The target is a DUF4826 domain-containing protein from Alteromonadaceae, and the sequence shown may be one domain of it. Its binding site is largely helical, bordered by strands and loops.

Target sequence: MTEQTQPKTQEEISQWVREQFQNANKFLAEQGILVDSVVAEESRYLPPLVAVWKLKDNKKQGYWVIGGDLPADVVTESAAEDARAAIKHFSLNWQMKASNLRGMESPTEEQERFAQILETKAENLYALASREEFWSNQ

Starting design, a 67-residue minibinder: MLSLSEILKEDLAANIVMLSFLVDNLSSDLTEDEFEDFVEKKFGDDAEYYKDTFYAYWRAYERLRRQ

A model of the two together, with the target as the first chain:
Amino acid sequence: MTEQTQPKTQEEISQWVREQFQNANKFLAEQGILVDSVVAEESRYLPPLVAVWKLKDNKKQGYWVIGGDLPADVVTESAAEDARAAIKHFSLNWQMKASNLRGMESPTEEQERFAQILETKAENLYALASREEFWSNQ
Amino acid sequence: MLSLSEILKEDLAANIVMLSFLVDNLSSDLTEDEFEDFVEKKFGDDAEYYKDTFYAYWRAYERLRRQ
């Protein structure tokens, strides 16, 4: 018998967190951003859905990075004061990007599919940002 | 439950090691084979875990060095 809400062990949670960190690390490196450190107290995660990282590069510049069961994305740290605000920022950006894709004169099927993914995940992020229980232990 | 800092302790230490290696070699003719040898020697059994991430570091470093 398996249940989707079954509690995860500390080892499974730790493994998932490390995997998300490696994914975020790689995502930034692909853009020329070499991660030096994490601001752990400002980073948040909800396995297996989302991790929001506040990361610093080797030039001491800060970033918010999002990953998980959704597209990876990054903004500079000035875009949000905390992880909750960062999630709202990504949600709004993705809604705008989806609107722009759908407003193109001749969007491809791939662009339309991506717009739908962005809209769906943006709505999920907005809902997550609205749930006080996720943020109450800050 | 372990703190995020405790969970990521090894990963952050590995980043520091990798960045120090790349900085130490900014003025050298470091090859991809030498980079791969460093990763294997330094990280041993953990090299496979880090390889995709550190290869992205290598490519970023190569772009900067070739300026």
């Amino acid at each position: 018998m398996t249940e989707q809400t079954q509690p995860k062990t500390q080892e499974e949670i730790s493994q998932w967190v490390r995997e998300q960190f490696q994914n975020a690390n790689k995502f930034l490196a692909e853009q020329g951003i070499l991660v030096d450190s994490v601001v752990a107290e400002e980073s948040r995660y909800l396995p297996p859905l989302v991790a929001v990282w506040k990361l610093k590069d080797n030039k001491k510049q800060g970033y918010w990075v999002i990953g998980g069961d959704l597209p990876a994305d990054v903004v500079t740290e000035s875009a949000a004061e905390d992880a909750r605000a960062a999630i709202k920022h990504f949600s709004l950006n993705w809604q705008m990007k989806a609107s722009n894709l759908r407003g193109m004169e001749s969007p491809t099927e791939e662009q339309e599919r991506f717009a739908q993914i962005l809209e769906t995940k943006a709505e999920n992020l907005y809902a997550l940002a609205s749930r006080e229980e996720f943020w109450s232990n800050q | 439950m372990l703190s995020l800092s405790e969970i990521l302790k090894e990963d952050l230490a590995a980043n520091i090691v990798m960045l120090s290696f790349l900085v130490d070699n900014l003025s050298s003719d470091l090859t991809e084979d030498e980079f791969e040898d460093f990763v294997e020697k330094k990280f041993g059994d953990d090299a496979e875990y880090y390889k995709d991430t550190f290869y992205a570091y290598w490519r970023a470093y190569e772009r900067l060095r070739r300026q």

All structures and binding effects here come from computation rather than experiment. Each variant is compared with the current lead, initially the starting design. Residues are the binder's unless marked as the target's.

## Positions 38 and 63

Problem: What follows from tryptophan in place of Phe38 and lysine in place of Arg63?

Solution: The pair is expected to enhance affinity and becomes the current lead. Position 38, in helix 2, has no stable target contact either way. In helix 3, Arg63 only grazes target Ala29, Glu30 and Gly32, and lysine makes no lasting contact. These contacts do not explain the gain.

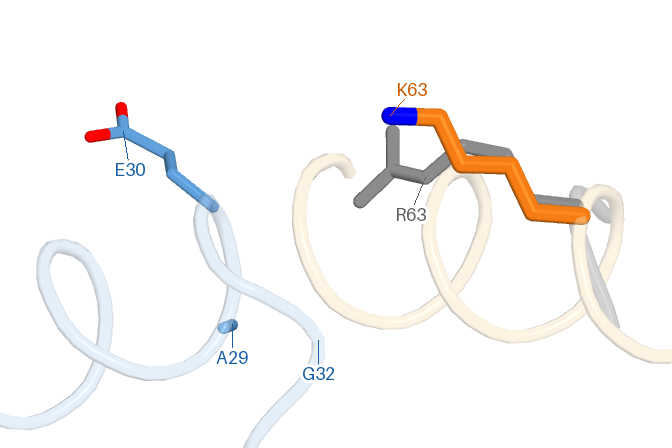
Lysine (orange) in place of Arg63 (gray), with target Ala29, Glu30 and Gly32 (blue). Dashes in these pictures mark polar contacts in a single prediction; the discussion ignores those that don't recur across predictions.

## Positions 11 and 19

Problem: How does helix 1 fare with glutamate in place of Asp11 and isoleucine in place of Leu19?

Solution: This variant is expected to reduce affinity sharply and is dropped. Glutamate keeps the salt bridge to target Arg18 but loses the hydrogen bond to target Gln22, and Glu10 loses its own bridge. Isoleucine gives up contact with target Asp36. Side-chain length and shape may matter even when charge is conserved.

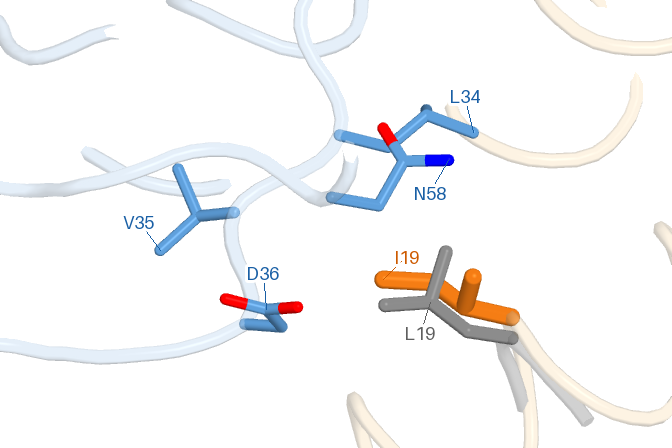
Isoleucine in place of Leu19, with target Leu34, Asp36 and Asn58.

## Positions 4 and 10

Problem: What happens with arginine in place of Leu4 and lysine in place of Glu10?

Solution: Predicted affinity falls steeply, so the current lead stays. In its helix 1, Leu4 rests against target Ala40, Tyr45 and Trp53, while Glu10 pairs with target Arg18. The variant cannot be placed reliably, perhaps because one positive charge meets a hydrophobic patch and another faces arginine.

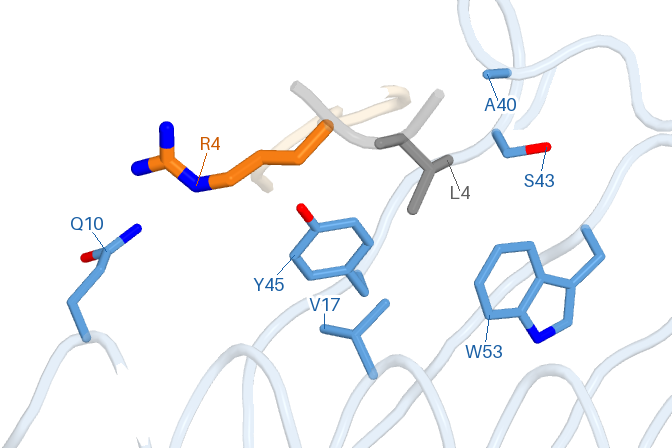
Arginine in place of Leu4, with target Ala40, Tyr45 and Trp53.

## Positions 1 and 12

Problem: What about phenylalanine in place of Met1 and threonine in place of Leu12?

Solution: Together they are expected to reduce affinity greatly, and neither is kept. The terminal Met1 only brushes target Gln10, whereas phenylalanine reaches a patch including target Tyr45, Phe134 and Trp135. Threonine retains target Phe21 but loses target Ser37 and Val38, and Leu4 leaves target Ala40 and Trp53. The new packing apparently cannot compensate.

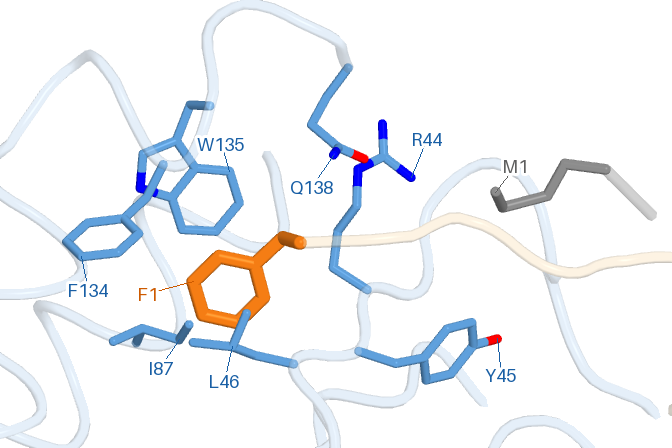
Phenylalanine in place of Met1, with the old binder overlaid on the new pose beside target Tyr45, Phe134 and Trp135.

## Positions 1 and 53

Problem: What comes of asparagine in place of Met1 and leucine in place of Thr53?

Solution: A large predicted loss of affinity rules this variant out. Asparagine loses the faint contact with target Gln10. In helix 3, leucine still meets target Asn25 and Lys26 but lacks the hydroxyl that hydrogen-bonds to target Gln22. Tyr50 also leaves that glutamine, which may add to the cost.

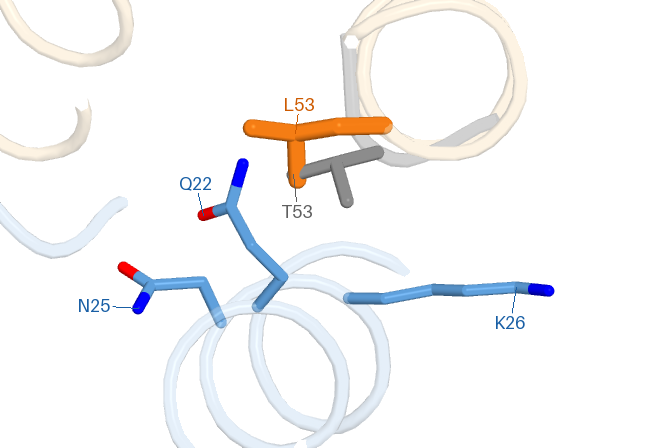
Leucine in place of Thr53, with target Gln22, Asn25 and Lys26.

## Positions 10 and 12

Problem: How do aspartate in place of Glu10 and tyrosine in place of Leu12 affect binding?

Solution: They are expected to reduce affinity markedly and are discarded. The salt bridge to target Arg18 disappears, as does leucine's packing against target Phe21, Ser37 and Val38. The binder shifts, and neither new residue holds a contact. Aspartate may be too short, or tyrosine too bulky.

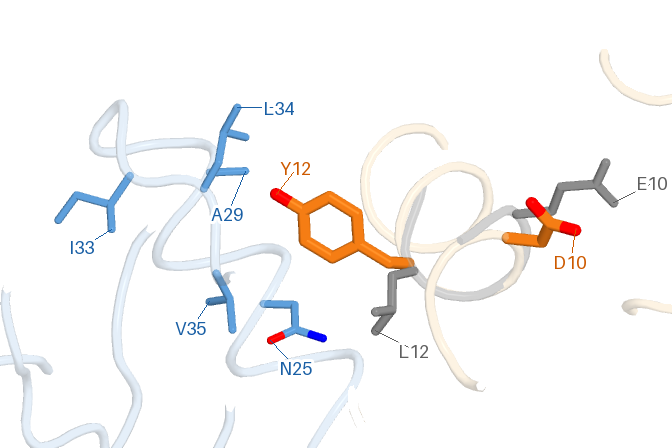
Tyrosine in place of Leu12 and aspartate in place of Glu10, with the old binder overlaid on the new pose and target Asn25, Leu34 and Val35.

## Positions 16 and 60

Problem: What is the effect of valine in place of Ile16 and methionine in place of Ala60?

Solution: Modelled affinity drops far below that of the current lead, which stands. Ile16 in helix 1 skims target Asp36, and Ala60 in helix 3 skims target Ala29, Gly32 and Leu34. The variant has no dependable pose, so crowding by methionine is only a possibility.

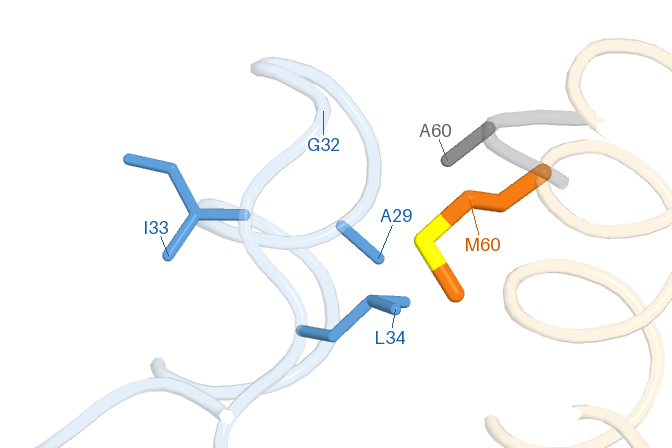
Methionine in place of Ala60, with target Ala29, Gly32 and Leu34.

## Positions 2 and 19

Problem: What happens with proline in place of Leu2 and lysine in place of Leu19?

Solution: This variant is expected to enhance affinity, and both substitutions carry forward. In the opening loop, proline preserves contact with target Gln10. Lysine keeps leucine's packing against target Leu34 and Asn58, adding a salt bridge to target Asp36 and a hydrogen bond to target Asn58. Its charged tip plausibly suits this polar edge, though proline may contribute. Elsewhere, Glu10 loses its bridge.

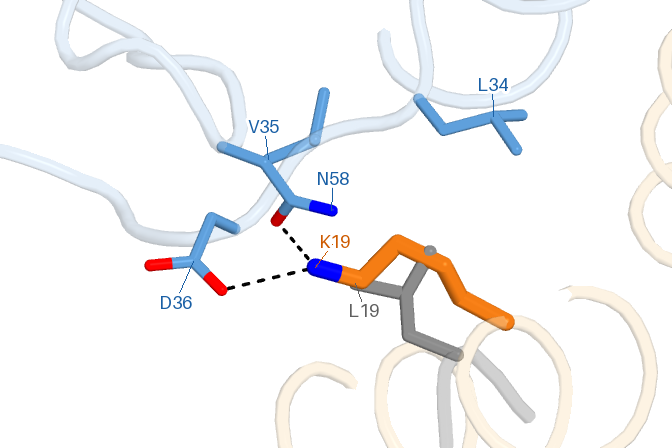
Lysine in place of Leu19, with target Leu34, Asp36 and Asn58.

## Positions 7 and 11

Problem: How does helix 1 respond to tyrosine in place of Ile7 and leucine in place of Asp11?

Solution: The pair is expected to reduce affinity severely and is set aside. Ile7 lies against target Ser14, Val17 and Arg18, and Asp11 forms a salt bridge with that arginine. No reliable pose emerges, but leucine cannot pair charges, and tyrosine may fit poorly.

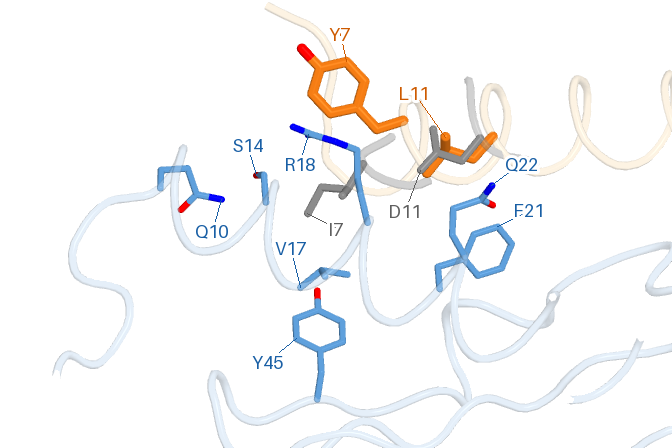
Tyrosine in place of Ile7 and leucine in place of Asp11, with target Ser14, Val17, Arg18 and Phe21.

## Positions 4 and 15

Problem: What results from glycine in place of Leu4 and lysine in place of Asn15?

Solution: Much weaker binding is predicted, leaving the current lead unchanged. Glycine removes the side chain that meets target Ala40, Tyr45 and Trp53, and may loosen helix 1. Lysine may not reproduce Asn15's hydrogen bonds to target Gln22 and Asn25. The new contacts are too uncertain to read.

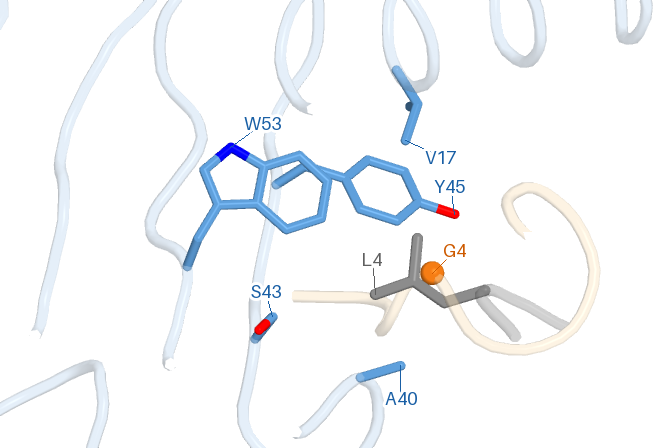
Glycine in place of Leu4, with target Ala40, Tyr45 and Trp53.

## Positions 1 and 64

Problem: What about serine in place of Met1 and glutamine in place of Leu64?

Solution: Expected to enhance affinity, this variant becomes the current lead. Serine, like methionine, only grazes target Gln10. In helix 3, Leu64 has no stable partner, whereas glutamine hydrogen-bonds to target Asn58. That bond may help, as may the returning salt bridge between Glu10 and target Arg18, but neither substitution is tested alone.

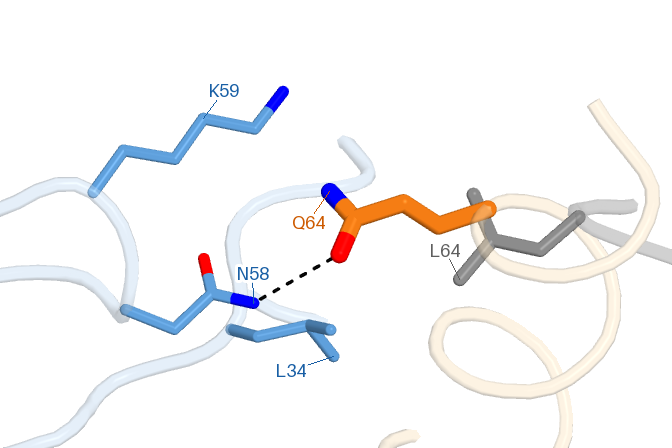
Glutamine in place of Leu64, with target Leu34, Asn58 and Lys59.

## Positions 11 and 12

Problem: What follows from glycine in place of Asp11 and threonine in place of Leu12?

Solution: They are expected to reduce affinity substantially and are not retained. Glycine forfeits the salt bridge to target Arg18 and the hydrogen bond to target Gln22. Both positions now merely brush target Phe21, suggesting that helix 1 loses polar and hydrophobic support together.

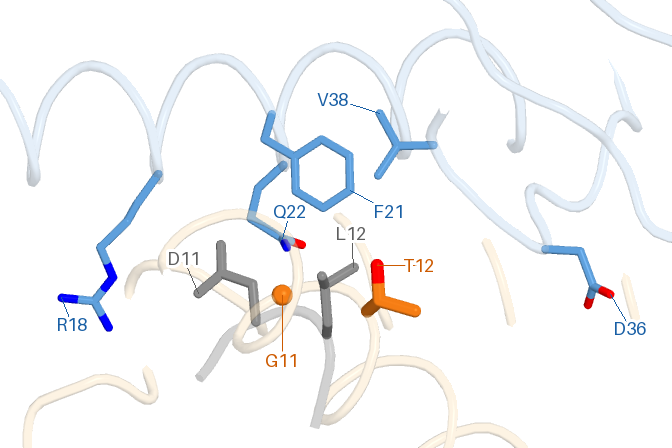
Glycine in place of Asp11 and threonine in place of Leu12, with target Arg18, Phe21 and Gln22.

## Positions 15 and 50

Problem: How does the binder fare with proline in place of Asn15 and tryptophan in place of Tyr50?

Solution: Computed affinity falls sharply, and the current lead remains. Tryptophan keeps tyrosine's contact with target Gln22 and adds target Phe21, while position 15 stays lightly engaged. However, Glu10 loses its bridge to target Arg18, and Leu4 leaves target Ala40. Proline may distort helix 1.

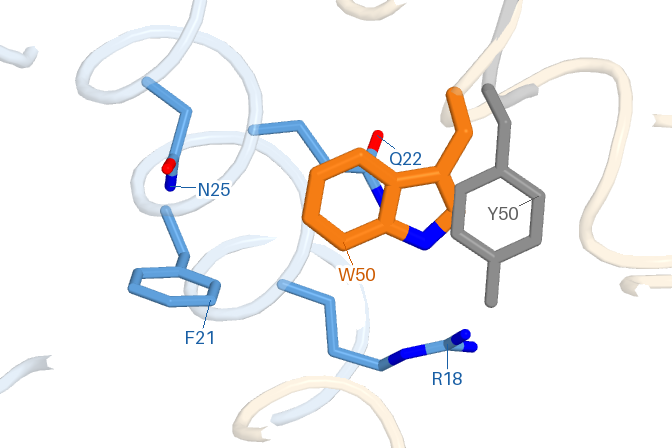
Tryptophan in place of Tyr50, with target Phe21 and Gln22.

## Positions 2 and 49

Problem: What comes of aspartate in place of Pro2 and serine in place of Tyr49?

Solution: This combination is expected to reduce affinity greatly and is dropped. Pro2 touches target Gln10, while Tyr49 in helix 3 lies against target Arg18 and Gln22 and hydrogen-bonds to that arginine's backbone. Neither replacement maintains a contact. Serine has a hydroxyl but probably lacks the reach.

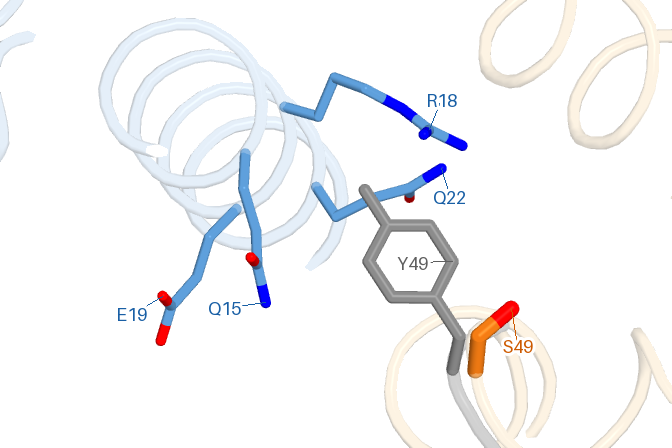
Serine in place of Tyr49, with target Arg18 and Gln22.

## Positions 11 and 57

Problem: What do lysine in place of Asp11 and phenylalanine in place of Tyr57 do?

Solution: They bring a steep predicted loss of affinity, so neither is kept. The binder's placement becomes uncertain. Lysine reverses the charge facing target Arg18, making repulsion plausible, though removing the hydroxyl from Tyr57, beside target Leu34, could also matter.

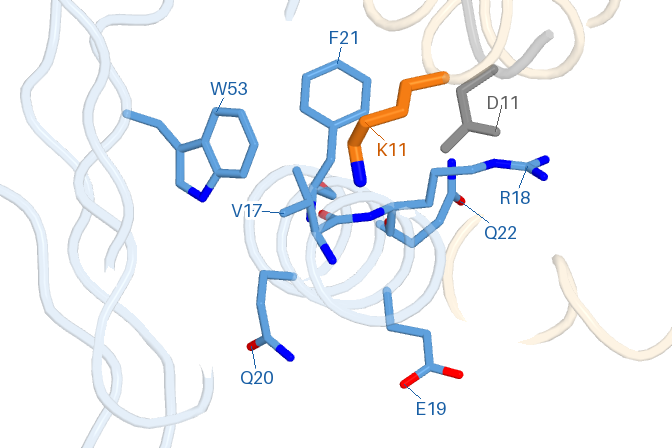
Lysine in place of Asp11, overlaid on the earlier design's pose, with target Arg18, Phe21 and Gln22.

## Positions 8 and 52

Problem: What happens with phenylalanine in place of Leu8 and tryptophan in place of Asp52?

Solution: The variant is expected to reduce affinity strongly and is discarded. Leu8 in helix 1 nestles among target Arg18, Phe21 and Trp53, and Asp52 in helix 3 meets target Lys26. The aromatic rings may be too large, but there is no trustworthy pose to confirm this.

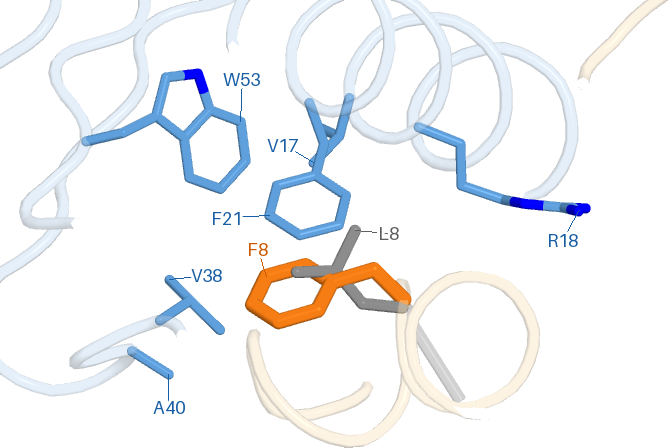
Phenylalanine in place of Leu8, with target Arg18, Phe21 and Trp53.

## Positions 2 and 57

Problem: How do serine in place of Pro2 and leucine in place of Tyr57 affect binding?

Solution: Predicted affinity is far lower, and the current lead holds. Serine loses target Gln10, while leucine keeps target Leu34 and adds target Ala29 and Gly32. Asn15 gains hydrogen bonds, but Lys19 and Tyr49 lose theirs to the target backbone, which may outweigh the gains.

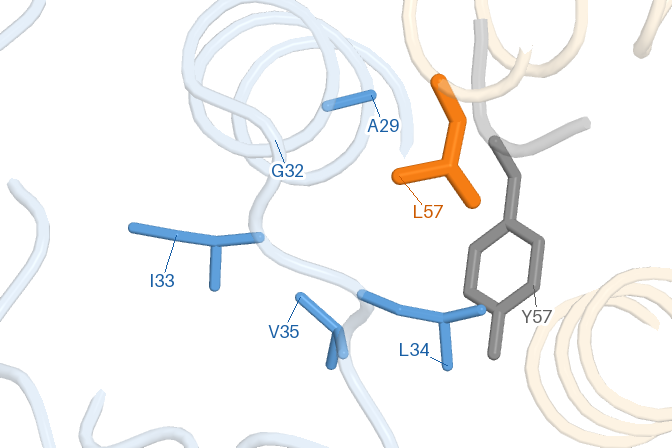
Leucine in place of Tyr57, with target Ala29, Gly32 and Leu34.

## What the target wants

The best design overall is: SPSLSEILKEDLAANIVMKSFLVDNLSSDLTEDEFEDWVEKKFGDDAEYYKDTFYAYWRAYEKQRRQ

It carries serine in place of Met1, proline in place of Leu2, lysine in place of Leu19, tryptophan in place of Phe38, lysine in place of Arg63 and glutamine in place of Leu64. Together these are expected to enhance affinity greatly over the start.

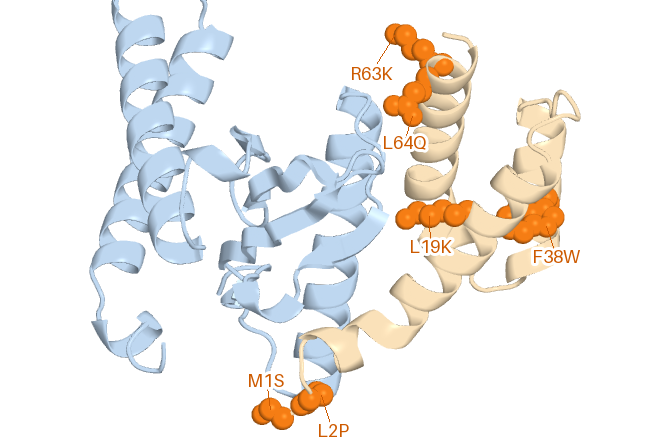
The final complex, with the target pale blue, the binder pale orange and the substituted side chains as orange spheres.

Because substitutions come in pairs, preferences at single positions are inferences. In helix 1, the predictions favor aliphatic side chains at 4, 7, 8 and 12, against target Val17, Phe21, Tyr45 and Trp53. They also favor glutamate at 10 and aspartate at 11, facing target Arg18.

In helix 3, they favor Tyr49 and Thr53, whose hydroxyls can bond to target Arg18 and Gln22, with Tyr57 and the small Ala60 beside target Leu34. Long polar side chains appear to suit the edge. In the final model, Lys19 hydrogen-bonds to the backbone of target Val35 and Asp36, and Gln64 to target Asn58.

The predictions disfavor positive charge facing target Arg18, proline within helix 1, and aromatic, polar or very small replacements at positions 4, 7, 8 and 12.